Client: Which surface of the target does this nanobody cover?

Consultant: The target is alpha-IPM isomerase from Alphaproteobacteria. The nanobody covers helices and loops where a hydrophobic patch adjoins charged and polar side chains. Structures and outcomes here all come from computation, and none reflects a measured affinity.

Client: The target sequence is: MTRILARGVIRAFGDDVNTDYIVPSRRKKETIDPERLRHFMFEDIEPDFFASLTDSTILCAGTNFGCGSAMEVAVTVPISAGVRAVVARSFARTYQRNAINNGLLTLKADTSALPANEEARIVEDAGEILVEAASGVTVRCDPMPEFVIDMIRHGGLLEYLKAHGRFPEQRA

The starting nanobody, numbered sequentially along its chain, is: EVQLVESGGGLVQPGRSLTLSCAASGFNWQSLAAGWYRQAPGKQRELVAAIINSQRVIADSVKGRFTISRDNAKNSIYLQMNSLRPEDTALYYCAAFPSDTKGQYWGQGTQVTVSS

Co-folded model of the target and the binder:
Amino acid sequence: MTRILARGVIRAFGDDVNTDYIVPSRRKKETIDPERLRHFMFEDIEPDFFASLTDSTILCAGTNFGCGSAMEVAVTVPISAGVRAVVARSFARTYQRNAINNGLLTLKADTSALPANEEARIVEDAGEILVEAASGVTVRCDPMPEFVIDMIRHGGLLEYLKAHGRFPEQRA
Amino acid sequence: EVQLVESGGGLVQPGRSLTLSCAASGFNWQSLAAGWYRQAPGKQRELVAAIINSQRVIADSVKGRFTISRDNAKNSIYLQMNSLRPEDTALYYCAAFPSDTKGQYWGQGTQVTVSS
């Protein structure tokens, strides 16, 4: 059975997107509130980036997304701005852990073919995860364990714990 | 290889306090979720407390009596147990959840017995 994991307009970036590009360090000294910080998201790369977003966004990037200092606001700010997923060739491990814990879908794929500024949907069927762009371009993502998908659909690990009273289990 | 080692359990009288420690090796606690479970004889294992980044979850059965903390420099988490009751008697397990394909890691457990 096919499940839709996310929808949004693709916004594309390159390799080595540092957490300081996602949320500039100078802005973090002023506030930690994601609803205030989202106005500055990516501002050093694209001024007024947040103002240019629609309701739902899929970020698309190259290698090593989320490199640099580990910080939770580099995940919670995109979520507050309406980012529903990040599709990248690879992720910094700490970023991916923070993303999963906060319910942000992170998928590995060869993103070279994905068109920027198009509507896309991310679908899952029988363990196969695909990004389907409106133009007809389709990219296959690396598989993701069901317990991780379940956590993300609950809105992250905290919400999962509230619902189940335990951490996710996959095997003894 | 990840290893979790609990310590600090023992026999105590009702109303007293204990601090349990869990030291990790094999990876960095930073950005990990971790917690304490307990299992009394004949009962299912239950989550007692968890820490997820800056957030803490305490089970209702021990709220107000138990607290959880983390010391990243020592790569350890702690369970402070105050006002202990006989129903707190259990084997206490440390657990770590790195949010990767390996899932949850467990320690071997430390026994807490609360008896007159």

That is our first reference. What does I52T+S99L do to it?

Consultant: The binder's Ile52, in CDR2, rests against target Leu157, Leu158 and Leu161. Its Ser99, in CDR3, touches target Ile100 and hydrogen-bonds to Asn101. The predicted loss is large. No reliable pose emerges, but threonine may cover those leucines poorly, and leucine lacks serine's hydroxyl.

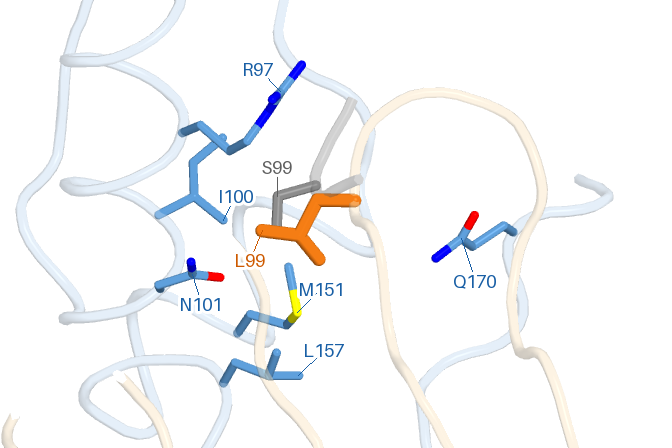
S99L beside target Ile100 and Asn101, with the old side chain gray, the new one orange and target residues blue. Only one of the repeated predictions is pictured each time, with dashes for its possible hydrogen bonds; the text goes by what most predictions agree on, which may be fewer bonds.

Client: And I52Q+S99D, at those same contacts?

Consultant: The predicted effect is negative. The pose is uncertain, though polar glutamine plausibly suits the leucines badly, and aspartate may be costly to bury.

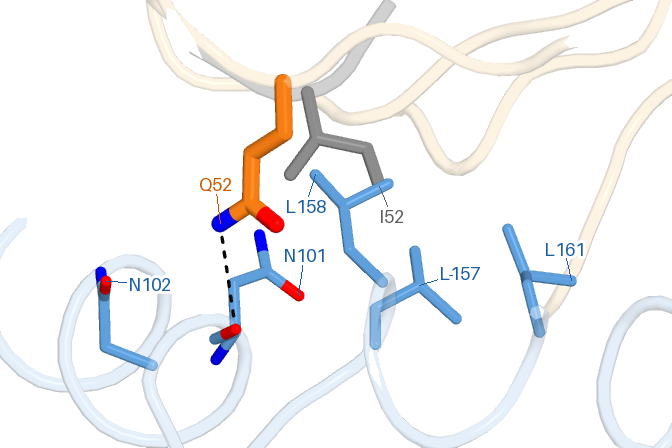
I52Q near target Leu157, Leu158 and Leu161.

Client: What about G35D+F97Y?

Consultant: Gly35 in CDR1 grazes target Phe167, while Phe97 in CDR3 nestles among target Phe147, Met151, Leu157, Phe167 and Pro168. This pair brings a large predicted loss. Without a dependable pose, I can only infer that a charge or hydroxyl is unwelcome in this greasy patch.

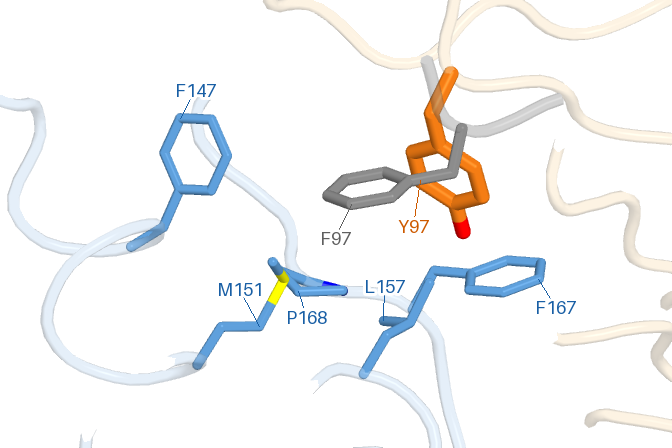
F97Y, overlaid on the reference pose, among target Phe147, Met151 and Phe167.

Client: F97L+G103A changes that phenylalanine again, plus a CDR3 glycine that skims target Phe147 and Gln170. What follows?

Consultant: The predicted effect is strongly negative. Placement is unresolved. Leucine may fill the ring's space poorly, or the loop may need glycine's flexibility.

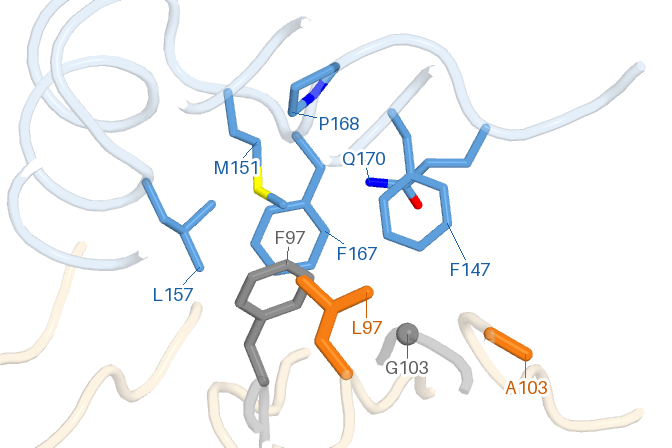
F97L+G103A with target Phe147, Phe167 and Gln170.

Client: How does A33D+G35R fare?

Consultant: In CDR1, Ala33 lies against target Phe167, which Gly35 just reaches. A large loss is predicted, with no trustworthy pose. Two bigger, charged side chains probably crowd the space that ring occupies.

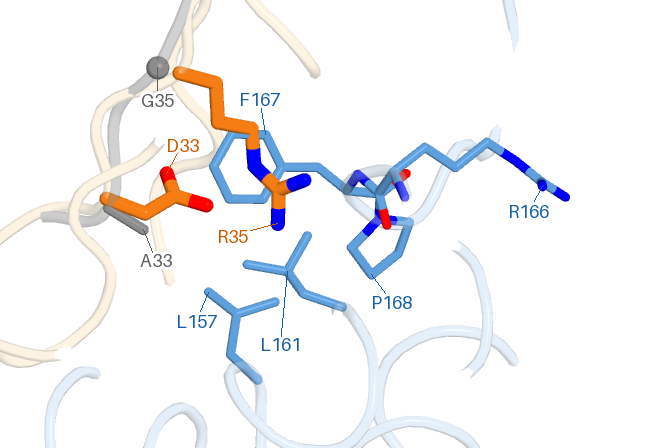
A33D+G35R, overlaid on the reference pose, around target Phe167.

Client: And S31N+D100Y?

Consultant: Ser31 in CDR1 lightly touches target Thr94, Arg97, Asn98 and Asn101. Asp100 in CDR3 brushes target Arg93, Arg97 and Phe147. The result is a predicted loss. The new geometry is unclear, but removing an acid near two arginines could contribute.

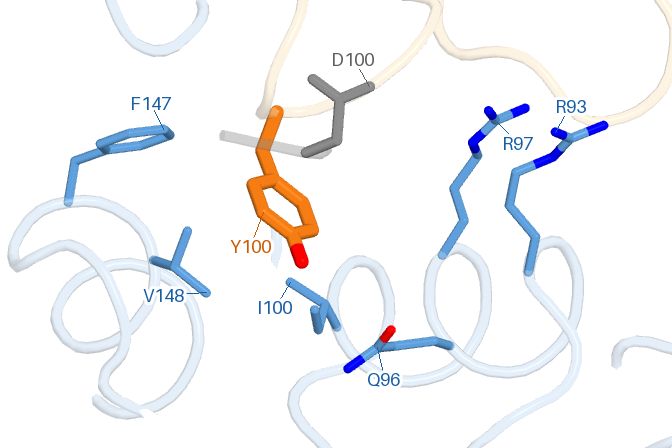
D100Y near target Arg93, Arg97 and Phe147.

Client: What happens with S54Y+S99L?

Consultant: Ser54 in CDR2 hardly meets target Glu72, and Ser99 has its hydrogen bond to target Asn101. The predicted effect is negative, again without a settled pose. Losing that bond may matter, although neither mutation is isolated.

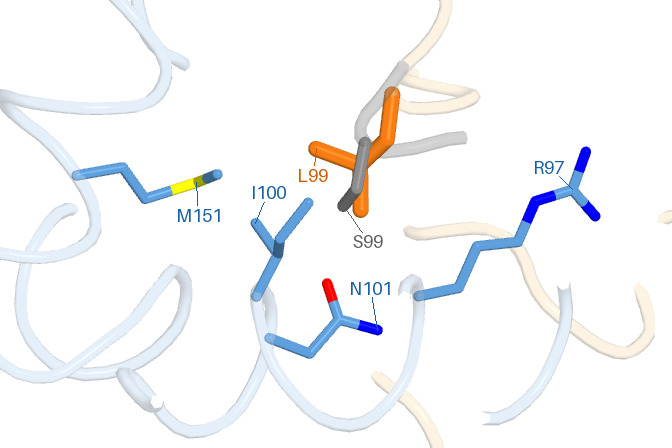
S99L with target Arg97, Ile100, Asn101 and Met151.

Client: What about A34M+P98D?

Consultant: Ala34 in CDR1 grazes target Phe167, and Pro98 in CDR3 makes a backbone hydrogen bond to target Arg97. The predicted gain is large, and this becomes the reference. Met34 still only grazes the ring and Asp98 has no stable contact in this model, so their own contacts don't explain it. Elsewhere, binder Ala95 meets target Phe167 and binder Lys102 meets target Phe147 and Val148, while binder Leu32 and Ser99 each lose a contact. The loops may have resettled.

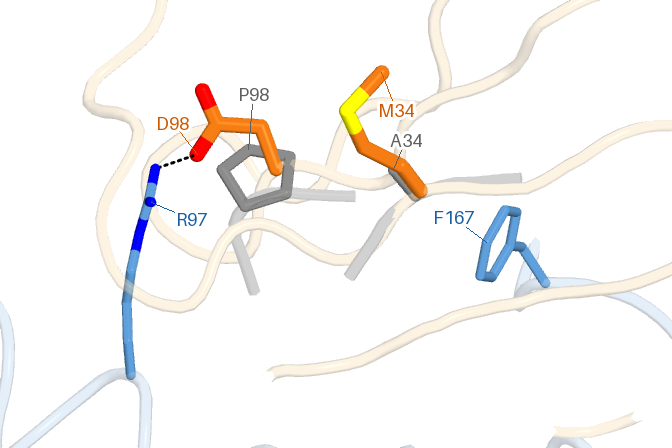
A34M+P98D with target Arg97 and Phe167.

Client: How does S31D+V57F compare?

Consultant: In this reference, Ser31 hydrogen-bonds to target Asn98 and Asn101, and Val57 in CDR2 skims target Leu158, Leu161 and Lys162. The predicted effect is positive, so both mutations carry forward. Asp31 hydrogen-bonds to target Thr94 and forms a salt bridge with Arg97. Phe57 presses against all three residues that valine skimmed, and binder Ser54 now bonds to target Glu72. Charge pairing and fuller hydrophobic coverage may both help.

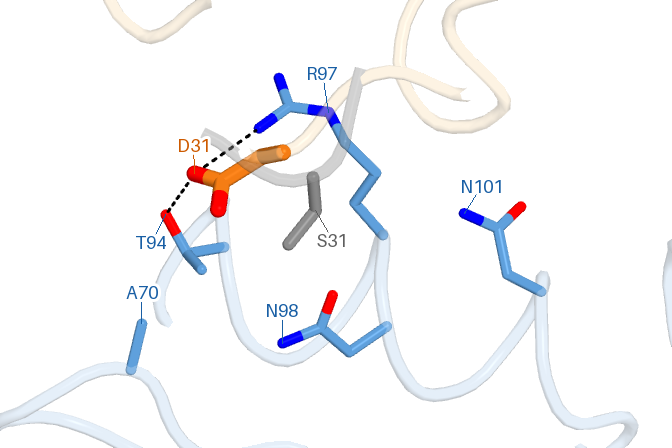
S31D beside target Thr94 and Arg97.

Client: I52T+S54Y replaces that serine, along with the isoleucine now touching target Asn101, Leu157 and Leu158. What is predicted?

Consultant: A loss. Thr52 keeps only faint contacts. Tyr54 leans on target Met71, Glu72 and Asn98 but gives up the hydrogen bonds. Its added bulk apparently cannot compensate for what the two positions surrender.

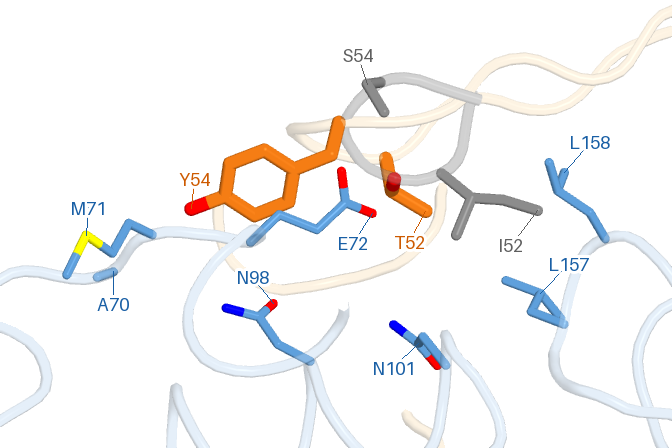
I52T+S54Y with target Met71, Glu72, Asn98 and Leu157.

Client: And S54R+D100S?

Consultant: Ser54 bonds to target Glu72, while Asp100 touches target Arg93 and Arg97, salt-bridging the former. The predicted effect is about neutral, and the reference stays. Arg54 merely brushes target Ile32, and Ser100 keeps contact with target Arg97. Binder Asn53 picks up a hydrogen bond to Glu72, perhaps offsetting the lost bonds.

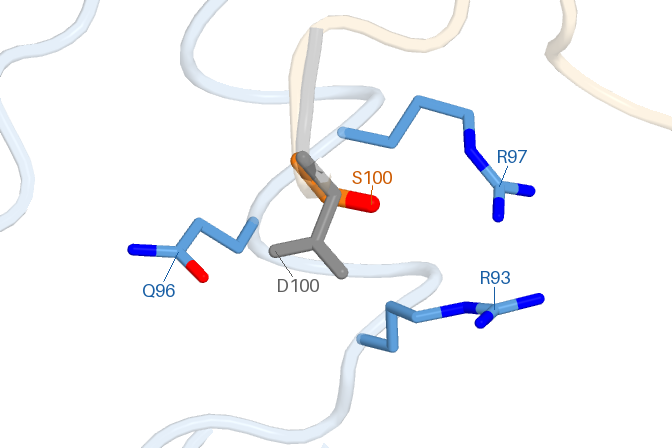
D100S near target Arg93, Gln96 and Arg97.

Client: What does F57V+K102F do?

Consultant: Phe57 covers target Leu158, Leu161 and Lys162, and Lys102 in CDR3 lies along target Pro145, Phe147 and Gln170. This trial gives a predicted loss. Phe102 finds hydrophobic partners, but Val57 scarcely reaches its neighbors, and binder Asp31 loses target Thr94. That fits a useful role for the ring at 57, without proving it.

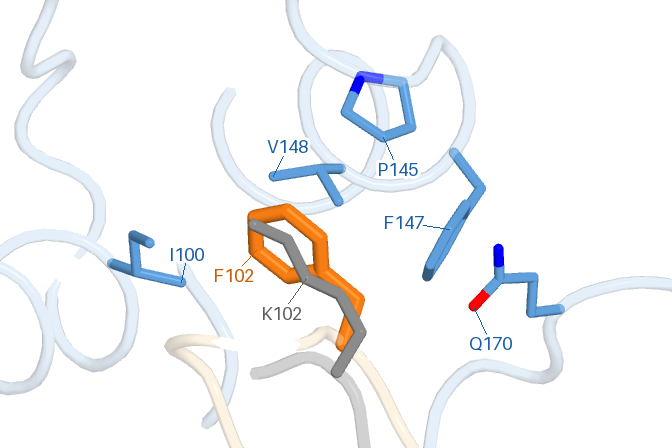
K102F among target Ile100, Pro145, Phe147 and Val148.

Client: How about Q55G+F97W?

Consultant: Gln55 in CDR2 rests on target Leu158, and Phe97 occupies the hydrophobic patch. The predicted effect is negative. Trp97 keeps the same partners and adds a hydrogen bond to the backbone of target Pro168, whereas Gly55 almost loses Leu158. The cost could come from that missing side chain or from accommodating the larger ring.

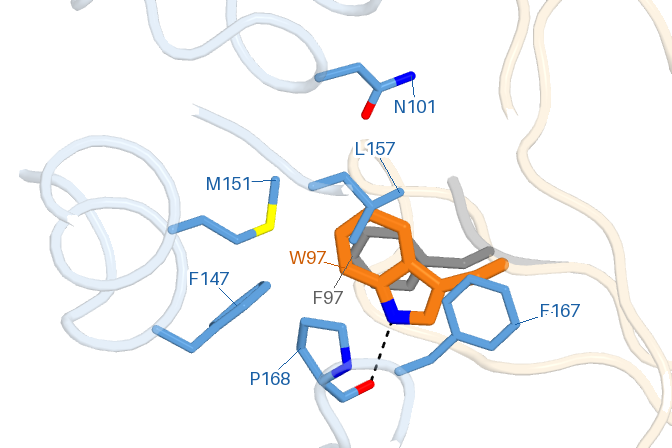
F97W among target Phe147, Met151, Phe167 and Pro168.

Client: D31E+F97V alters the same phenylalanine, plus the aspartate engaging target Thr94 and Arg97. How does it fare?

Consultant: It shows a large predicted loss. Glu31 keeps the salt bridge but loses Thr94, and Val97 retains only target Phe167. Valine is probably too small to span the patch.

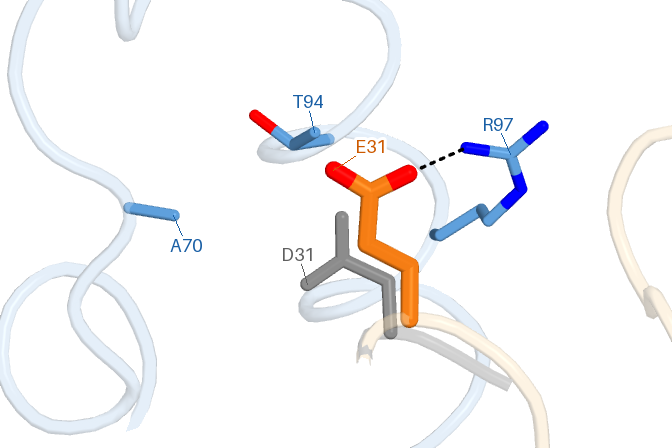
D31E near target Ala70, Thr94 and Arg97.

Client: And D98P+Q104L?

Consultant: In the current reference, Asp98 salt-bridges target Arg97, and Gln104 in CDR3 skims target Phe167, Pro168 and Glu169. A predicted gain makes this the new reference. Pro98 restores the backbone bond to Arg97, while binder Leu104 and framework Leu47 settle against Phe167. Enclosing that ring more fully may be the benefit. The result also suggests that Asp98 is not essential to the earlier gain.

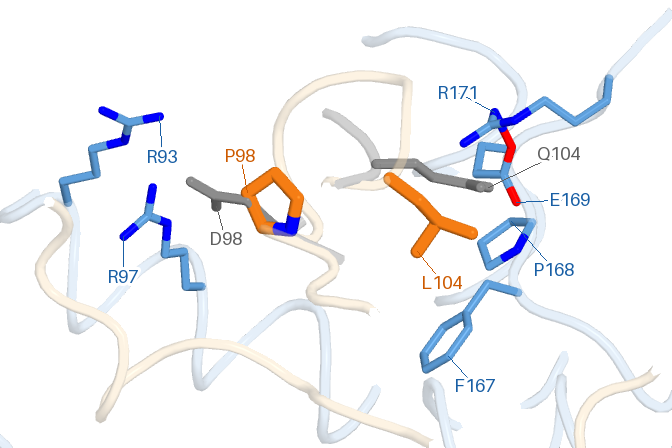
D98P+Q104L with target Arg97, Phe167 and Pro168.

Client: What about T101P+G103A?

Consultant: Both CDR3 residues make only glancing contacts, Thr101 with target Arg93 and Phe147, and Gly103 with target Glu169. The predicted effect is strongly negative. Neither replacement holds a contact, and binder Pro98 loses its backbone bond as contacts around target Arg97 rearrange. Both mutations restrict backbone angles, so they may distort the loop.

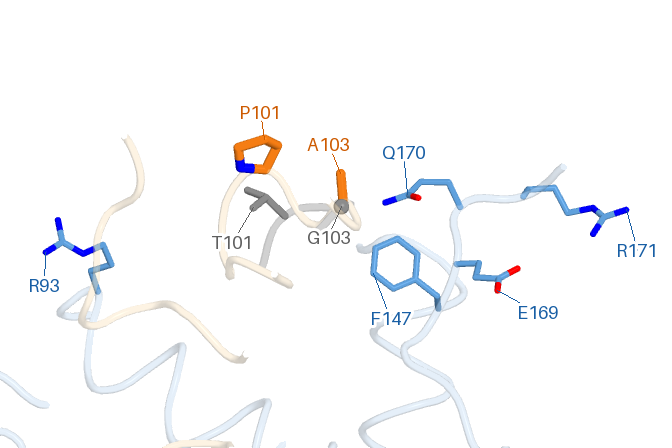
T101P+G103A near target Arg93, Phe147 and Glu169.

Client: And D31Y+Q55H?

Consultant: Asp31 now rests against target Thr94, and Gln55 against target Leu158. The prediction is essentially unchanged, so the reference stays. Tyr31 touches target Ala70 and Thr94, and His55 keeps Leu158, although binder Ser54 loses its bond to target Glu72. Preserved packing may explain the tolerance.

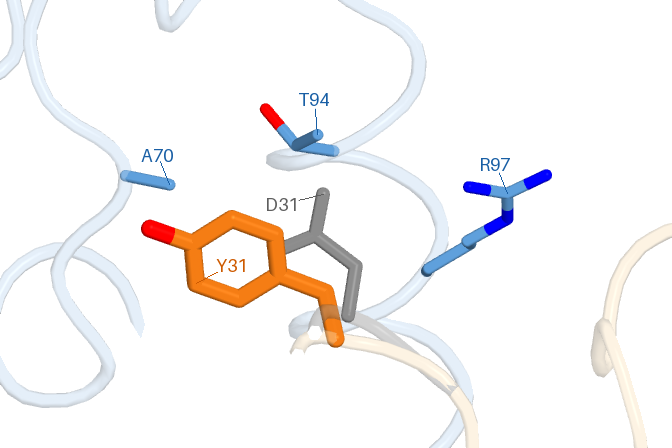
D31Y beside target Ala70, Thr94 and Arg97.

Client: Which design comes out best overall?

Consultant: The one carrying S31D+A34M+V57F+Q104L, with position 98 back to proline. It shows a large predicted gain over the start, and its interface is confidently modelled. Its sequence is: EVQLVESGGGLVQPGRSLTLSCAASGFNWQDLAMGWYRQAPGKQRELVAAIINSQRFIADSVKGRFTISRDNAKNSIYLQMNSLRPEDTALYYCAAFPSDTKGLYWGQGTQVTVSS

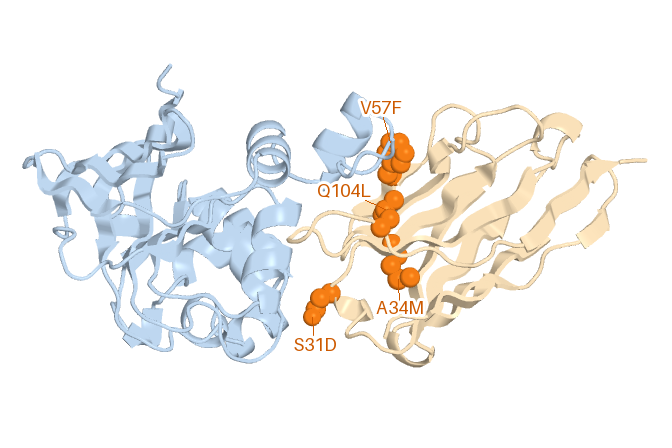
The final complex, with the target pale blue, the binder pale orange and side chains that differ from the start as orange spheres.

Client: So what does this target want from a binder?

Consultant: The predictions favor hydrophobic enclosure of target Phe167. On the binder, that means phenylalanine at 97, leucine at 104, framework Tyr37 and Leu47, and small residues at 33 and 35. Met34 accompanies a large gain, though its role is unclear. Binder Ile52 and Phe57 suit the target's leucine-rich stretch.

On the polar side, the favored design sets binder Asp100 against target Arg93 and Arg97, with hydrogen bonds from binder Asn53, Ser54, Ser99 and the Pro98 backbone. Positions 31, 54, 55 and 100 tolerate some substitutions.

Because mutations come in pairs, individual roles remain inferences. The predictions argue against charges at 33 and 35, polar residues at 52, replacing Phe97 or Ser99, and stiffening CDR3 at 101 and 103.